Mutations in a nanobody directed at an Hpt domain-containing protein

The starting design is a 112-residue nanobody that sits against a mostly helical surface of an Hpt domain-containing protein from Acidaminococcaceae, using its framework and all three binding loops (CDRs). All structures and outcomes are computed, and none is confirmed by experiment.

Target: MLSMESLKEYGVKTNEGLARCCNMEAFYFKMITASVNDANFDKLGKALEAKDLKEAFEAAHALKGVAGNLALDPLYDAICEIVEPLRAGEDRDYTEAYKKVTDARDRLIAII

Starting design: EVQLVESGGGLVQAGGSLRLSCVASGIIVSKNMMAWYRQPPGNERDWVATIFGDASNYADSVKGRFTVSRDNAKNTLYLQMNSLEPEDTATYYCWDFFTSIWGQGTLVTVSS

Here is the predicted structure of the unmutated complex.
């Protein structure tokens, strides 16, 4: 179940995220729940499969913003590892980087 | 389509004041949790202030100097910035939590 303790165990900077949500705990949890269902996770995966690096960058960059604003550090860090090569337009194998992103999201889903 | 357009930036001397505006379309500012962020040159975006309903909260570095507010009739978010310091130099962005949409930013330069 989603709680301040489970978020801290996952690695969230809960005090920072809560402060950005005006200390409204229920709203913060609602935004975290919405974040794991963000359409940009699927868009990123599809763009990588199609080797559309511009579309992949845009999706990853949007996810970086959401994860950063909610202080979701493990997810944010995983996204940062994929967003920078995509920004540079590097044509490389993104399978491991994408898996790190989906693994971080899935671990967050497991506590909701 | 949701759009956020920031304005009101400029060059100001230390100790001065500016009011930034963020005009929204496609969302209703009074029904959303809205925030101001800033990106100093060469740095990541930092949270500045959030407003939702009657609640607001501020980063420690701006408390007492900045005030977030809105005008519901104009669907506009404001940031009143007083006692400006050179460290406040940044591009300022508004952010909508529900849609995860950023504005394009407005530059504030504070000279010593």
């Amino acid at each position: 179940m989603l709680s301040m303790e489970s978020l801290k165990e996952y690695g969230v900077k809960t005090n920072e995220g809560l402060a950005r949500c005006c200390n409204m705990e229920a709203f913060y949890f609602k935004m975290i729940t919405a974040s794991v269902n963000d359409a940009n996770f699927d868009k990123l995966g599809k763009a990588l499969e199609a080797k559309d690096l511009k579309e992949a960058f845009e999706a990853a960059h949007a996810l970086k913003g959401v994860a950063g604003n909610l202080a979701l550090d493990p997810l944010y860090d995983a996204i940062c590892e994929i967003v920078e090569p995509l920004r540079a337009g590097e044509d490389r194998d993104y399978t491991e980087a994408y898996k790190k992103v989906t693994d971080a999201r899935d671990r967050l889903i497991a506590i909701i | 389509e949701v759009q956020l357009v920031e304005s009101g930036g400029g060059l100001v001397q230390a100790g001065g004041s500016l009011r930034l505006s963020c005009v929204a379309s496609g969302i209703i500012v009074s029904k959303n949790m809205m925030a101001w962020y800033r990106q100093p040159p060469g740095n990541e975006r930092d949270w500045v202030a959030t407003i939702f309903g009657d609640a607001s909260n501020y980063a420690d570095s701006v408390k007492g100097r900045f005030t977030v507010s809105r005008d519901n009739a104009k669907n506009t978010l404001y940031l009143q910035m007083n006692s400006l310091e050179p460290e406040d130099t940044a591009t300022y962005y508004c952010w909508d939590f529900f849609t995860s949409i950023w504005g394009q930013g407005t530059l504030v330069t504070v000279s010593s």

Numbering is sequential along each chain and follows no antibody scheme. CDR2 lies along a short target loop: binder Thr50 and Asn57 hydrogen-bond to the backbone of target Arg20 and Ala19, respectively, and join binder Ala55 around target Cys22, while binder Phe52 rests on target Met24. Binder Met33, Phe97 and Phe98 gather at target Phe27. Binder Tyr37, Trp95 and Trp102 surround target Asn69, and binder Glu44 forms a salt bridge with target Lys64. Each trial mutates the best binder so far, called the reference.

Trial 1. Relative to the reference, a variant with aspartate in place of Phe52, asparagine in place of Ser56 and proline in place of Asn57 is predicted to bind far worse. No reliable pose emerges. Plausibly, a charge suits target Met24 poorly and proline cannot donate the hydrogen bond to target Ala19, but these effects are not separated.

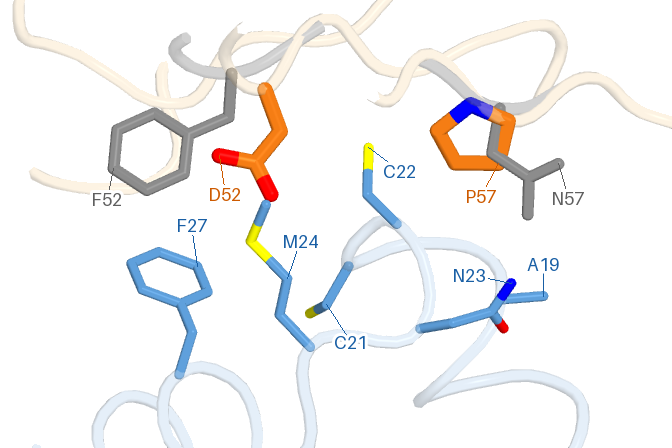
Asp52 and Pro57 overlaid on the reference pose near target Ala19, Cys22 and Met24, with old side chains gray, new ones orange and target residues blue. In every panel, a dashed line is a polar contact in that particular model; a bond that most other predictions lack is treated as absent in the text.

Trial 2. Threonine in place of Ser56 yields a binder predicted to be about equivalent to the reference. Both side chains only graze target Cys22, so the added methyl group probably has little to act on. Serine stays.

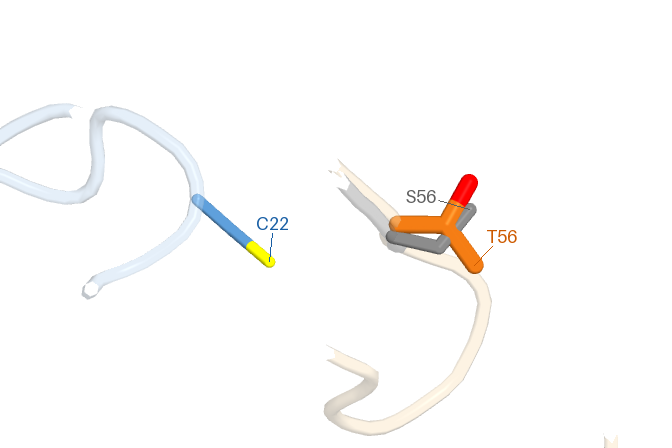
Threonine in place of Ser56, beside target Cys22.

Trial 3. With tyrosine in place of Phe98, modelled binding holds roughly steady. Phenylalanine lies against target Phe27 and Met31, whereas tyrosine makes no lasting contact, suggesting that this ring's packing contributes little. The reference is unchanged.

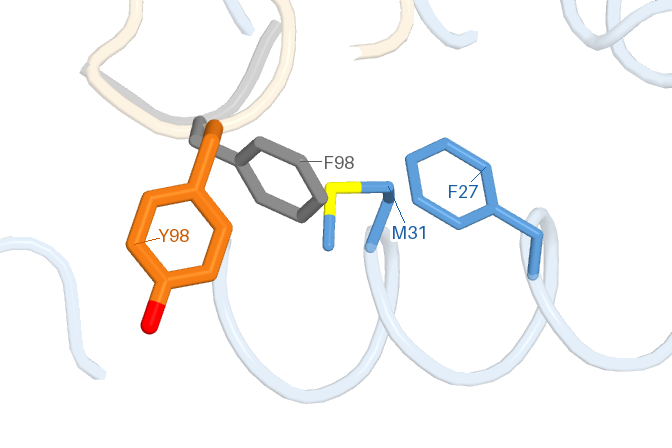
Tyrosine in place of Phe98, with target Phe27 and Met31.

Trial 4. A variant with valine in place of both Ile51 and Ala55 and glycine in place of Ser100 is expected to bind worse than the reference. Both valines preserve the earlier contacts with target Cys22, and glycine loses only a marginal one with target Val66. The contacts do not clearly explain the decline.

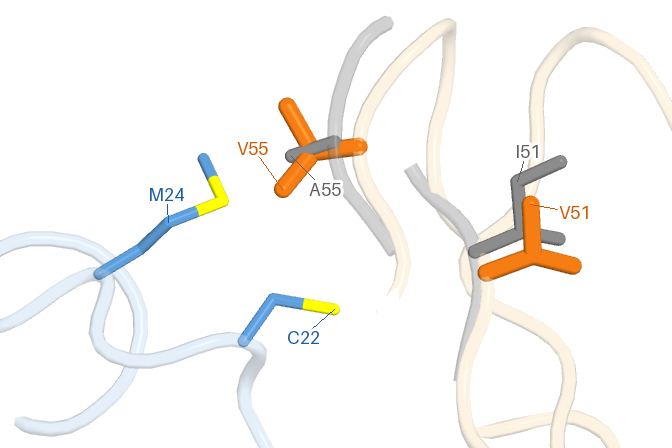
Valine in place of Ile51 and Ala55, near target Cys22 and Met24.

Trial 5. Tryptophan in place of Thr50 yields a far looser predicted binder, with no dependable pose. Threonine fits against target Arg20 and Cys22 and bonds to the backbone of the former. The bulky indole removes that hydroxyl and probably cannot fit so close to the target's main chain.

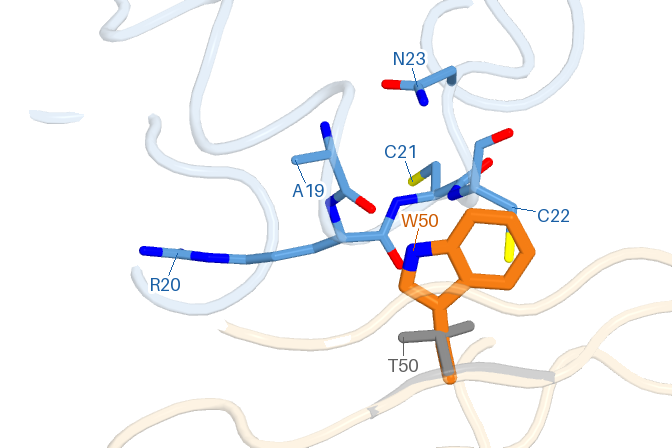
Tryptophan in place of Thr50, overlaid on the reference pose beside target Ala19 through Asn23.

Trial 6. With isoleucine in place of Met33, glutamate in place of Ser56 and aspartate in place of Ser100, computed binding drops sharply. The binder cannot be placed with confidence. Branched isoleucine may fit target Cys21 and Phe27 less well than flexible methionine, and the new charges may be unwelcome where the serines brush nonpolar target Cys22 and Val66.

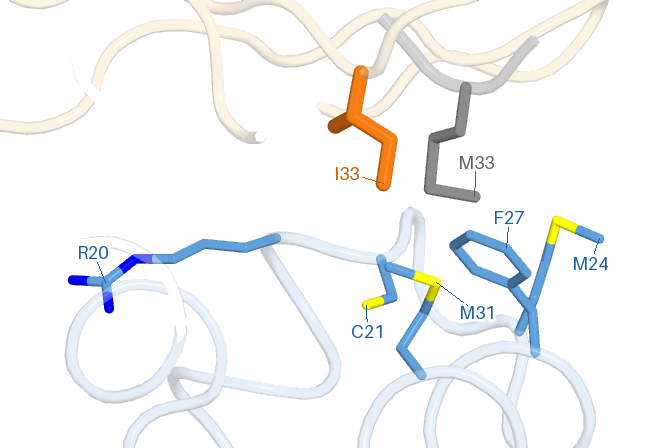
Isoleucine in place of Met33, near target Cys21 and Phe27.

Trial 7. Relative to the reference, a variant with valine in place of Thr50, arginine in place of Phe52 and threonine in place of Ser56 is predicted to bind far worse. Its pose is uncertain. Valine has threonine's shape without the hydroxyl that can bond to target Arg20, and arginine brings charge to hydrophobic target Met24; either could be responsible.

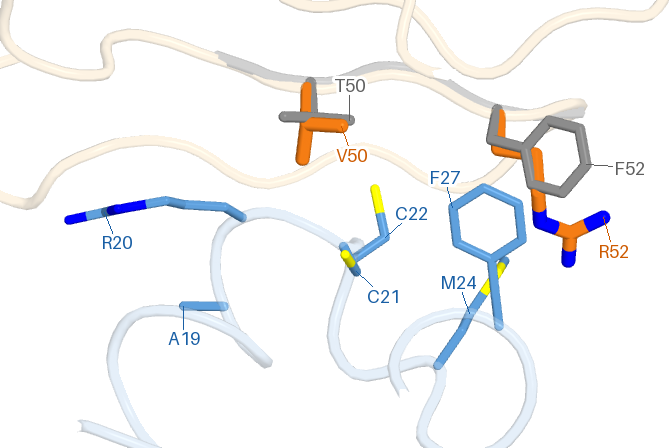
Val50 and Arg52 overlaid on the reference pose near target Arg20, Cys22 and Met24.

Trial 8. Leucine in place of Ile51, alanine in place of Ser56 and serine in place of Asn57 together yield a looser binder in the model. Serine retains the hydrogen bond to target Ala19, and all three positions meet target Cys22 as before, so the contacts leave this loss unexplained.

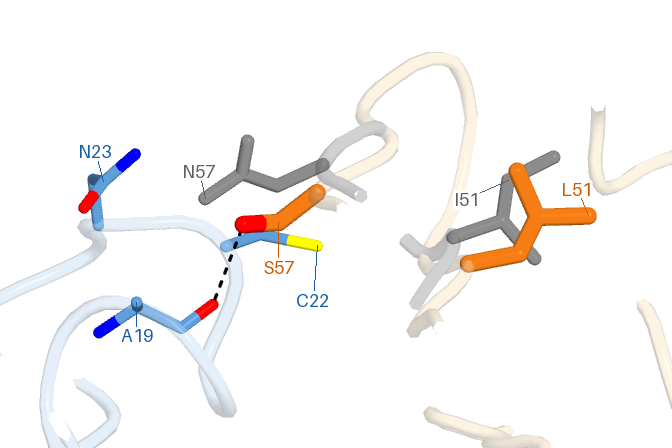
Serine in place of Asn57 and leucine in place of Ile51, near target Ala19, Cys22 and Asn23.

Trial 9. With aspartate in place of Phe52, histidine in place of Asn57 and tryptophan in place of Phe97, predicted binding falls steeply. No convincing complex forms. The ring that covers target Met24 is again removed, while larger side chains may crowd target Ala19 and Phe27.

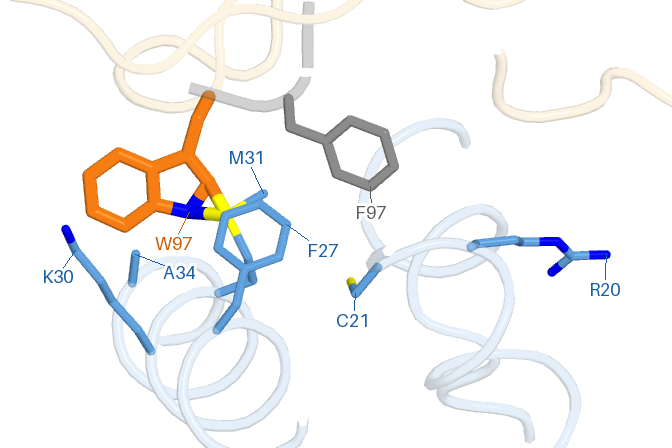
Tryptophan in place of Phe97, near target Arg20, Phe27 and Met31.

Trial 10. Relative to the reference, a variant with proline in place of Ser100 is predicted to bind better. Serine only skims target Val66, whereas proline's nonpolar ring settles against it and may also stiffen CDR3. The gain comes although binder Phe97 loses contact with target Phe27. This variant becomes the reference.

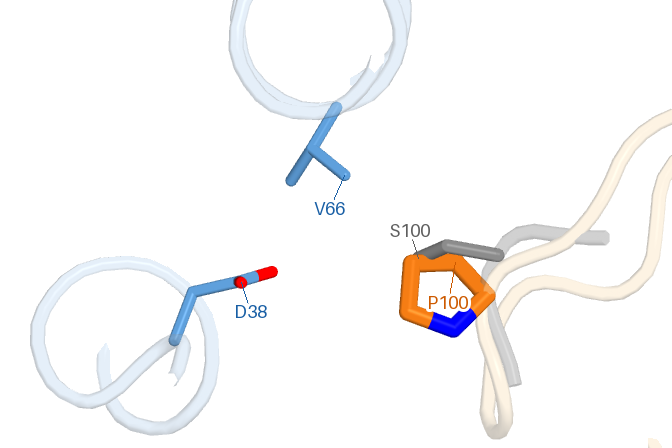
Proline in place of Ser100, with target Asp38 and Val66.

Trial 11. Valine in place of Phe52, alanine in place of Phe97 and tyrosine in place of Phe98 yield a far looser predicted binder, whose placement is unresolved. In the reference, binder Phe52 covers target Met24 and Phe27, binder Phe97 meets target Arg20 and Leu70, and binder Phe98 only grazes target Met31. Removing the first two rings probably sacrifices substantial packing.

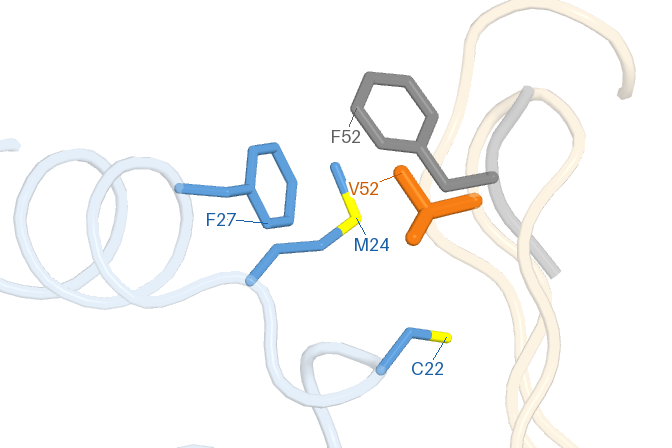
Valine in place of Phe52, near target Cys22, Met24 and Phe27.

Trial 12. With leucine in place of Met34, threonine in place of Ser56 and glutamine in place of Phe98, modelled binding rises greatly. Glutamine lies against target Phe27 and Met31, perhaps because its flexible chain fits where the ring scarcely reaches. Position 56 still only brushes target Cys22, and position 34 has no persistent target contact before or after, though it could act through the fold. The credit cannot be divided, and all three mutations enter the reference.

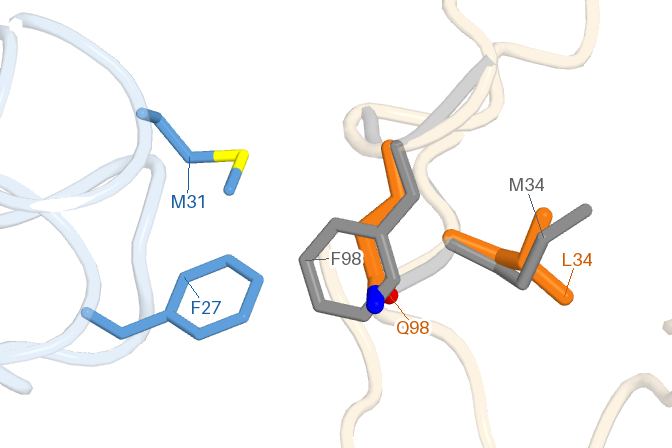
Glutamine in place of Phe98 and leucine in place of Met34, with target Phe27 and Met31.

Trial 13. A variant with histidine in place of Asn32 and serine in place of Thr50 is expected to bind better than the reference. Serine keeps the backbone hydrogen bond to target Arg20 but sheds threonine's packing; neither residue at position 32 steadily touches the target. Binder Met33, Trp95 and Phe97 gain contacts with target Cys22, Gly65 and Phe27, respectively, while binder Phe52 leaves target Phe27. A smaller side chain may let the surfaces settle together, although histidine could also contribute. Both mutations are carried forward.

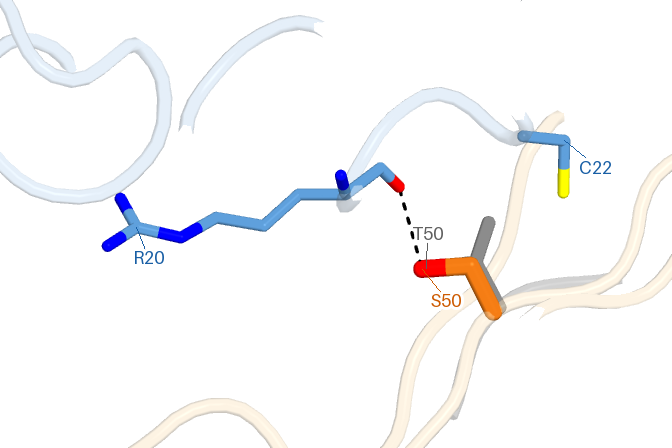
Serine in place of Thr50, beside target Arg20 and Cys22.

Trial 14. Glycine in place of Ser50 and tyrosine in place of Phe52 yield a far looser binder in the model. Tyrosine still rests on target Met24, but glycine loses the bond to target Arg20, and binder Ala55 no longer packs against target Cys22. The missing serine hydroxyl is a plausible cause, though it is not isolated.

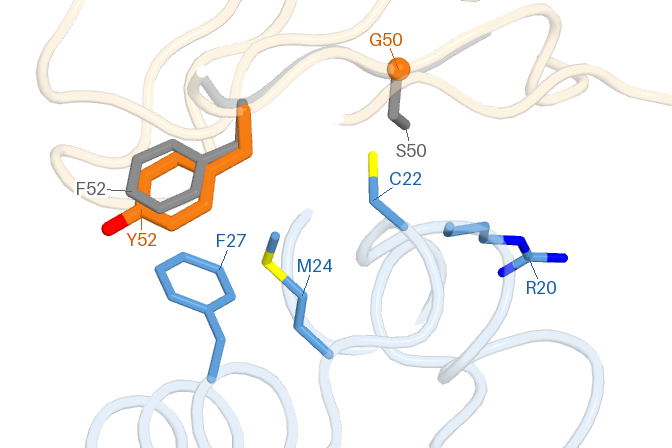
Glycine in place of Ser50 and tyrosine in place of Phe52, near target Arg20, Cys22 and Met24.

Trial 15. With alanine in place of Ser50, phenylalanine in place of Ile51 and valine in place of Phe52, computed binding drops sharply. The binder adopts a different pose, with alanine at target Phe27 and Met31, valine at target Met31, Ala34, Ser35 and Val66, and phenylalanine without a steady partner. Losing the contacts with target Arg20 and Met24 may release CDR2 from its site.

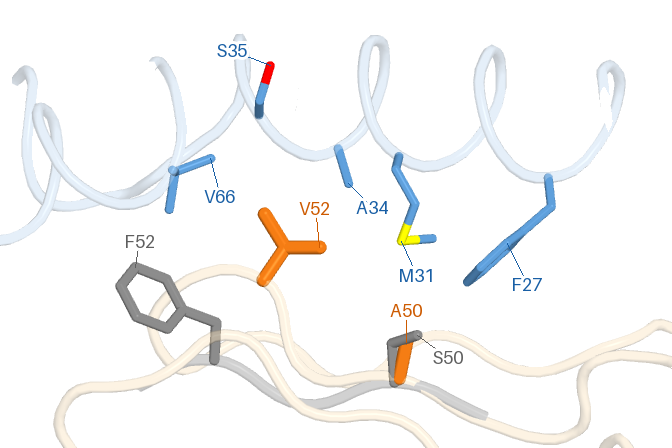
Ala50 and Val52 near target Phe27, Met31 and Val66, with the reference binder overlaid on the variant's pose.

Trial 16. Relative to the reference, a variant with glutamine in place of Ser50, valine in place of Ala55 and methionine in place of Gln98 is predicted to bind far worse. It has no trustworthy pose. The first two mutations may overfill the space beside target Arg20 and Cys22; methionine's effect at target Phe27 and Met31 is unknown.

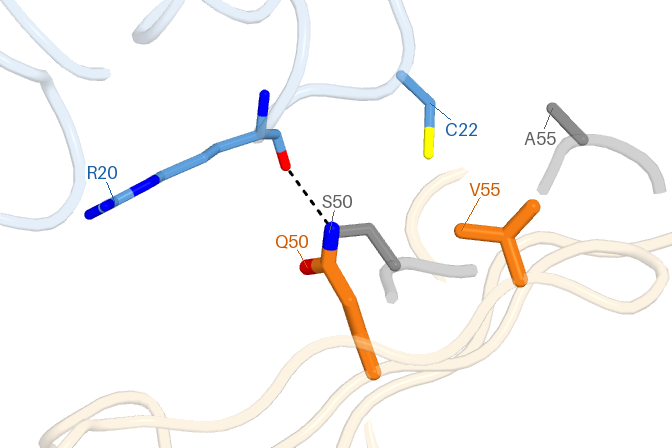
Glutamine in place of Ser50 and valine in place of Ala55, near target Arg20 and Cys22.

Trial 17. Isoleucine in place of Ser50 and leucine in place of both Phe52 and Phe97 yield a far looser predicted binder that cannot be reliably positioned. Isoleucine cannot supply serine's hydrogen bond. The leucines may also fail to reproduce the rings' packing, which for binder Phe97 spans target Arg20, Cys21, Phe27, Asn69 and Leu70.

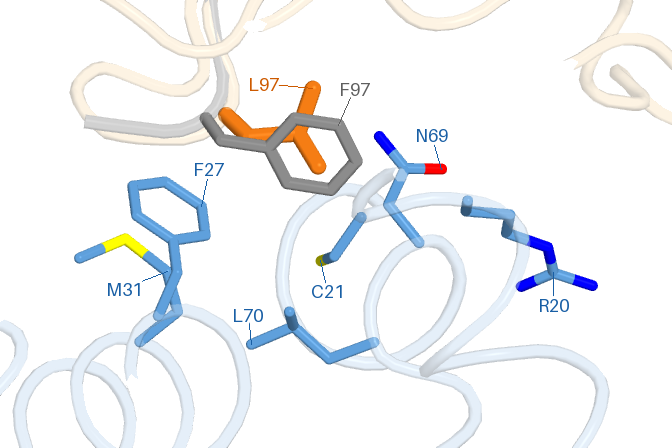
Leucine in place of Phe97, overlaid on the reference pose near target Arg20, Phe27, Asn69 and Leu70.

Trial 18. With glutamate in place of Ser50, serine in place of Ala55 and aspartate in place of Asn57, modelled binding falls steeply, and the pose is undetermined. Carboxylates cannot donate hydrogen bonds, so they probably suit the backbone carbonyls of target Ala19 and Arg20 poorly. Serine also adds polarity against target Cys22.

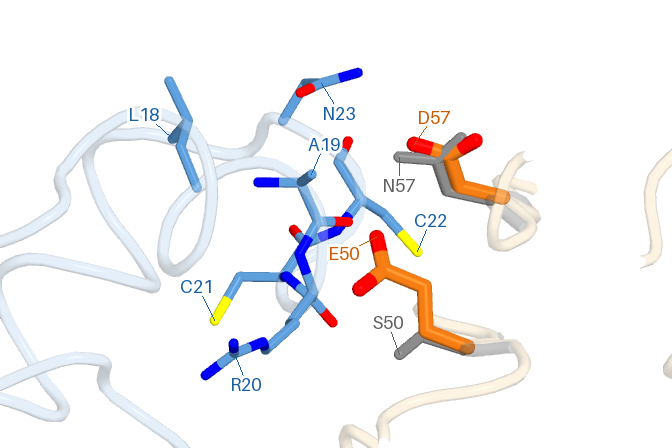
Glu50 and Asp57 overlaid on the reference pose beside target Ala19, Arg20 and Cys22.

The best design is that of trial 13, which carries His32, Leu34, Ser50, Thr56, Gln98 and Pro100. It is predicted to bind far better than the starting design, with a confidently modelled interface.

Final design: EVQLVESGGGLVQAGGSLRLSCVASGIIVSKHMLAWYRQPPGNERDWVASIFGDATNYADSVKGRFTVSRDNAKNTLYLQMNSLEPEDTATYYCWDFQTPIWGQGTLVTVSS

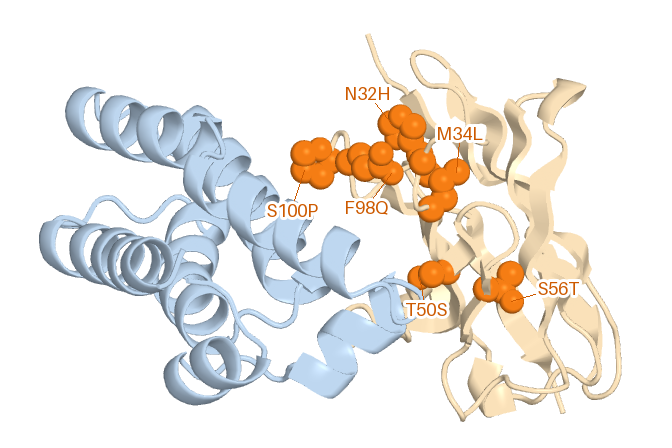
The final complex, with the target pale blue, the binder pale orange and side chains that differ from the start as orange spheres.

The predictions favor a CDR2 that fits closely against target Ala19 through Met24. Binder position 50 does best with a small hydroxyl side chain, serine or threonine, bonded to the backbone of target Arg20. Phenylalanine at 52, alanine at 55 and asparagine at 57 complete this patch; every variant replacing them fares worse, though always with other mutations present.

In CDR3, the predictions favor proline at 100 against target Val66, the only gain traced to a single mutation. They also support phenylalanine at 97 and glutamine at 98 near target Phe27, on evidence from combined mutations. Binder Met33 adds nonpolar packing there. Binder Tyr37, Trp95 and Trp102 at target Asn69, Glu44 at target Lys64 and Trp47 at target Ala19 and Arg20 carry the rest of the interface but are never varied. The predictions argue against bulk or loss of the hydroxyl at binder position 50, smaller residues at 52 or 97, and new charges facing the target loop around Cys22.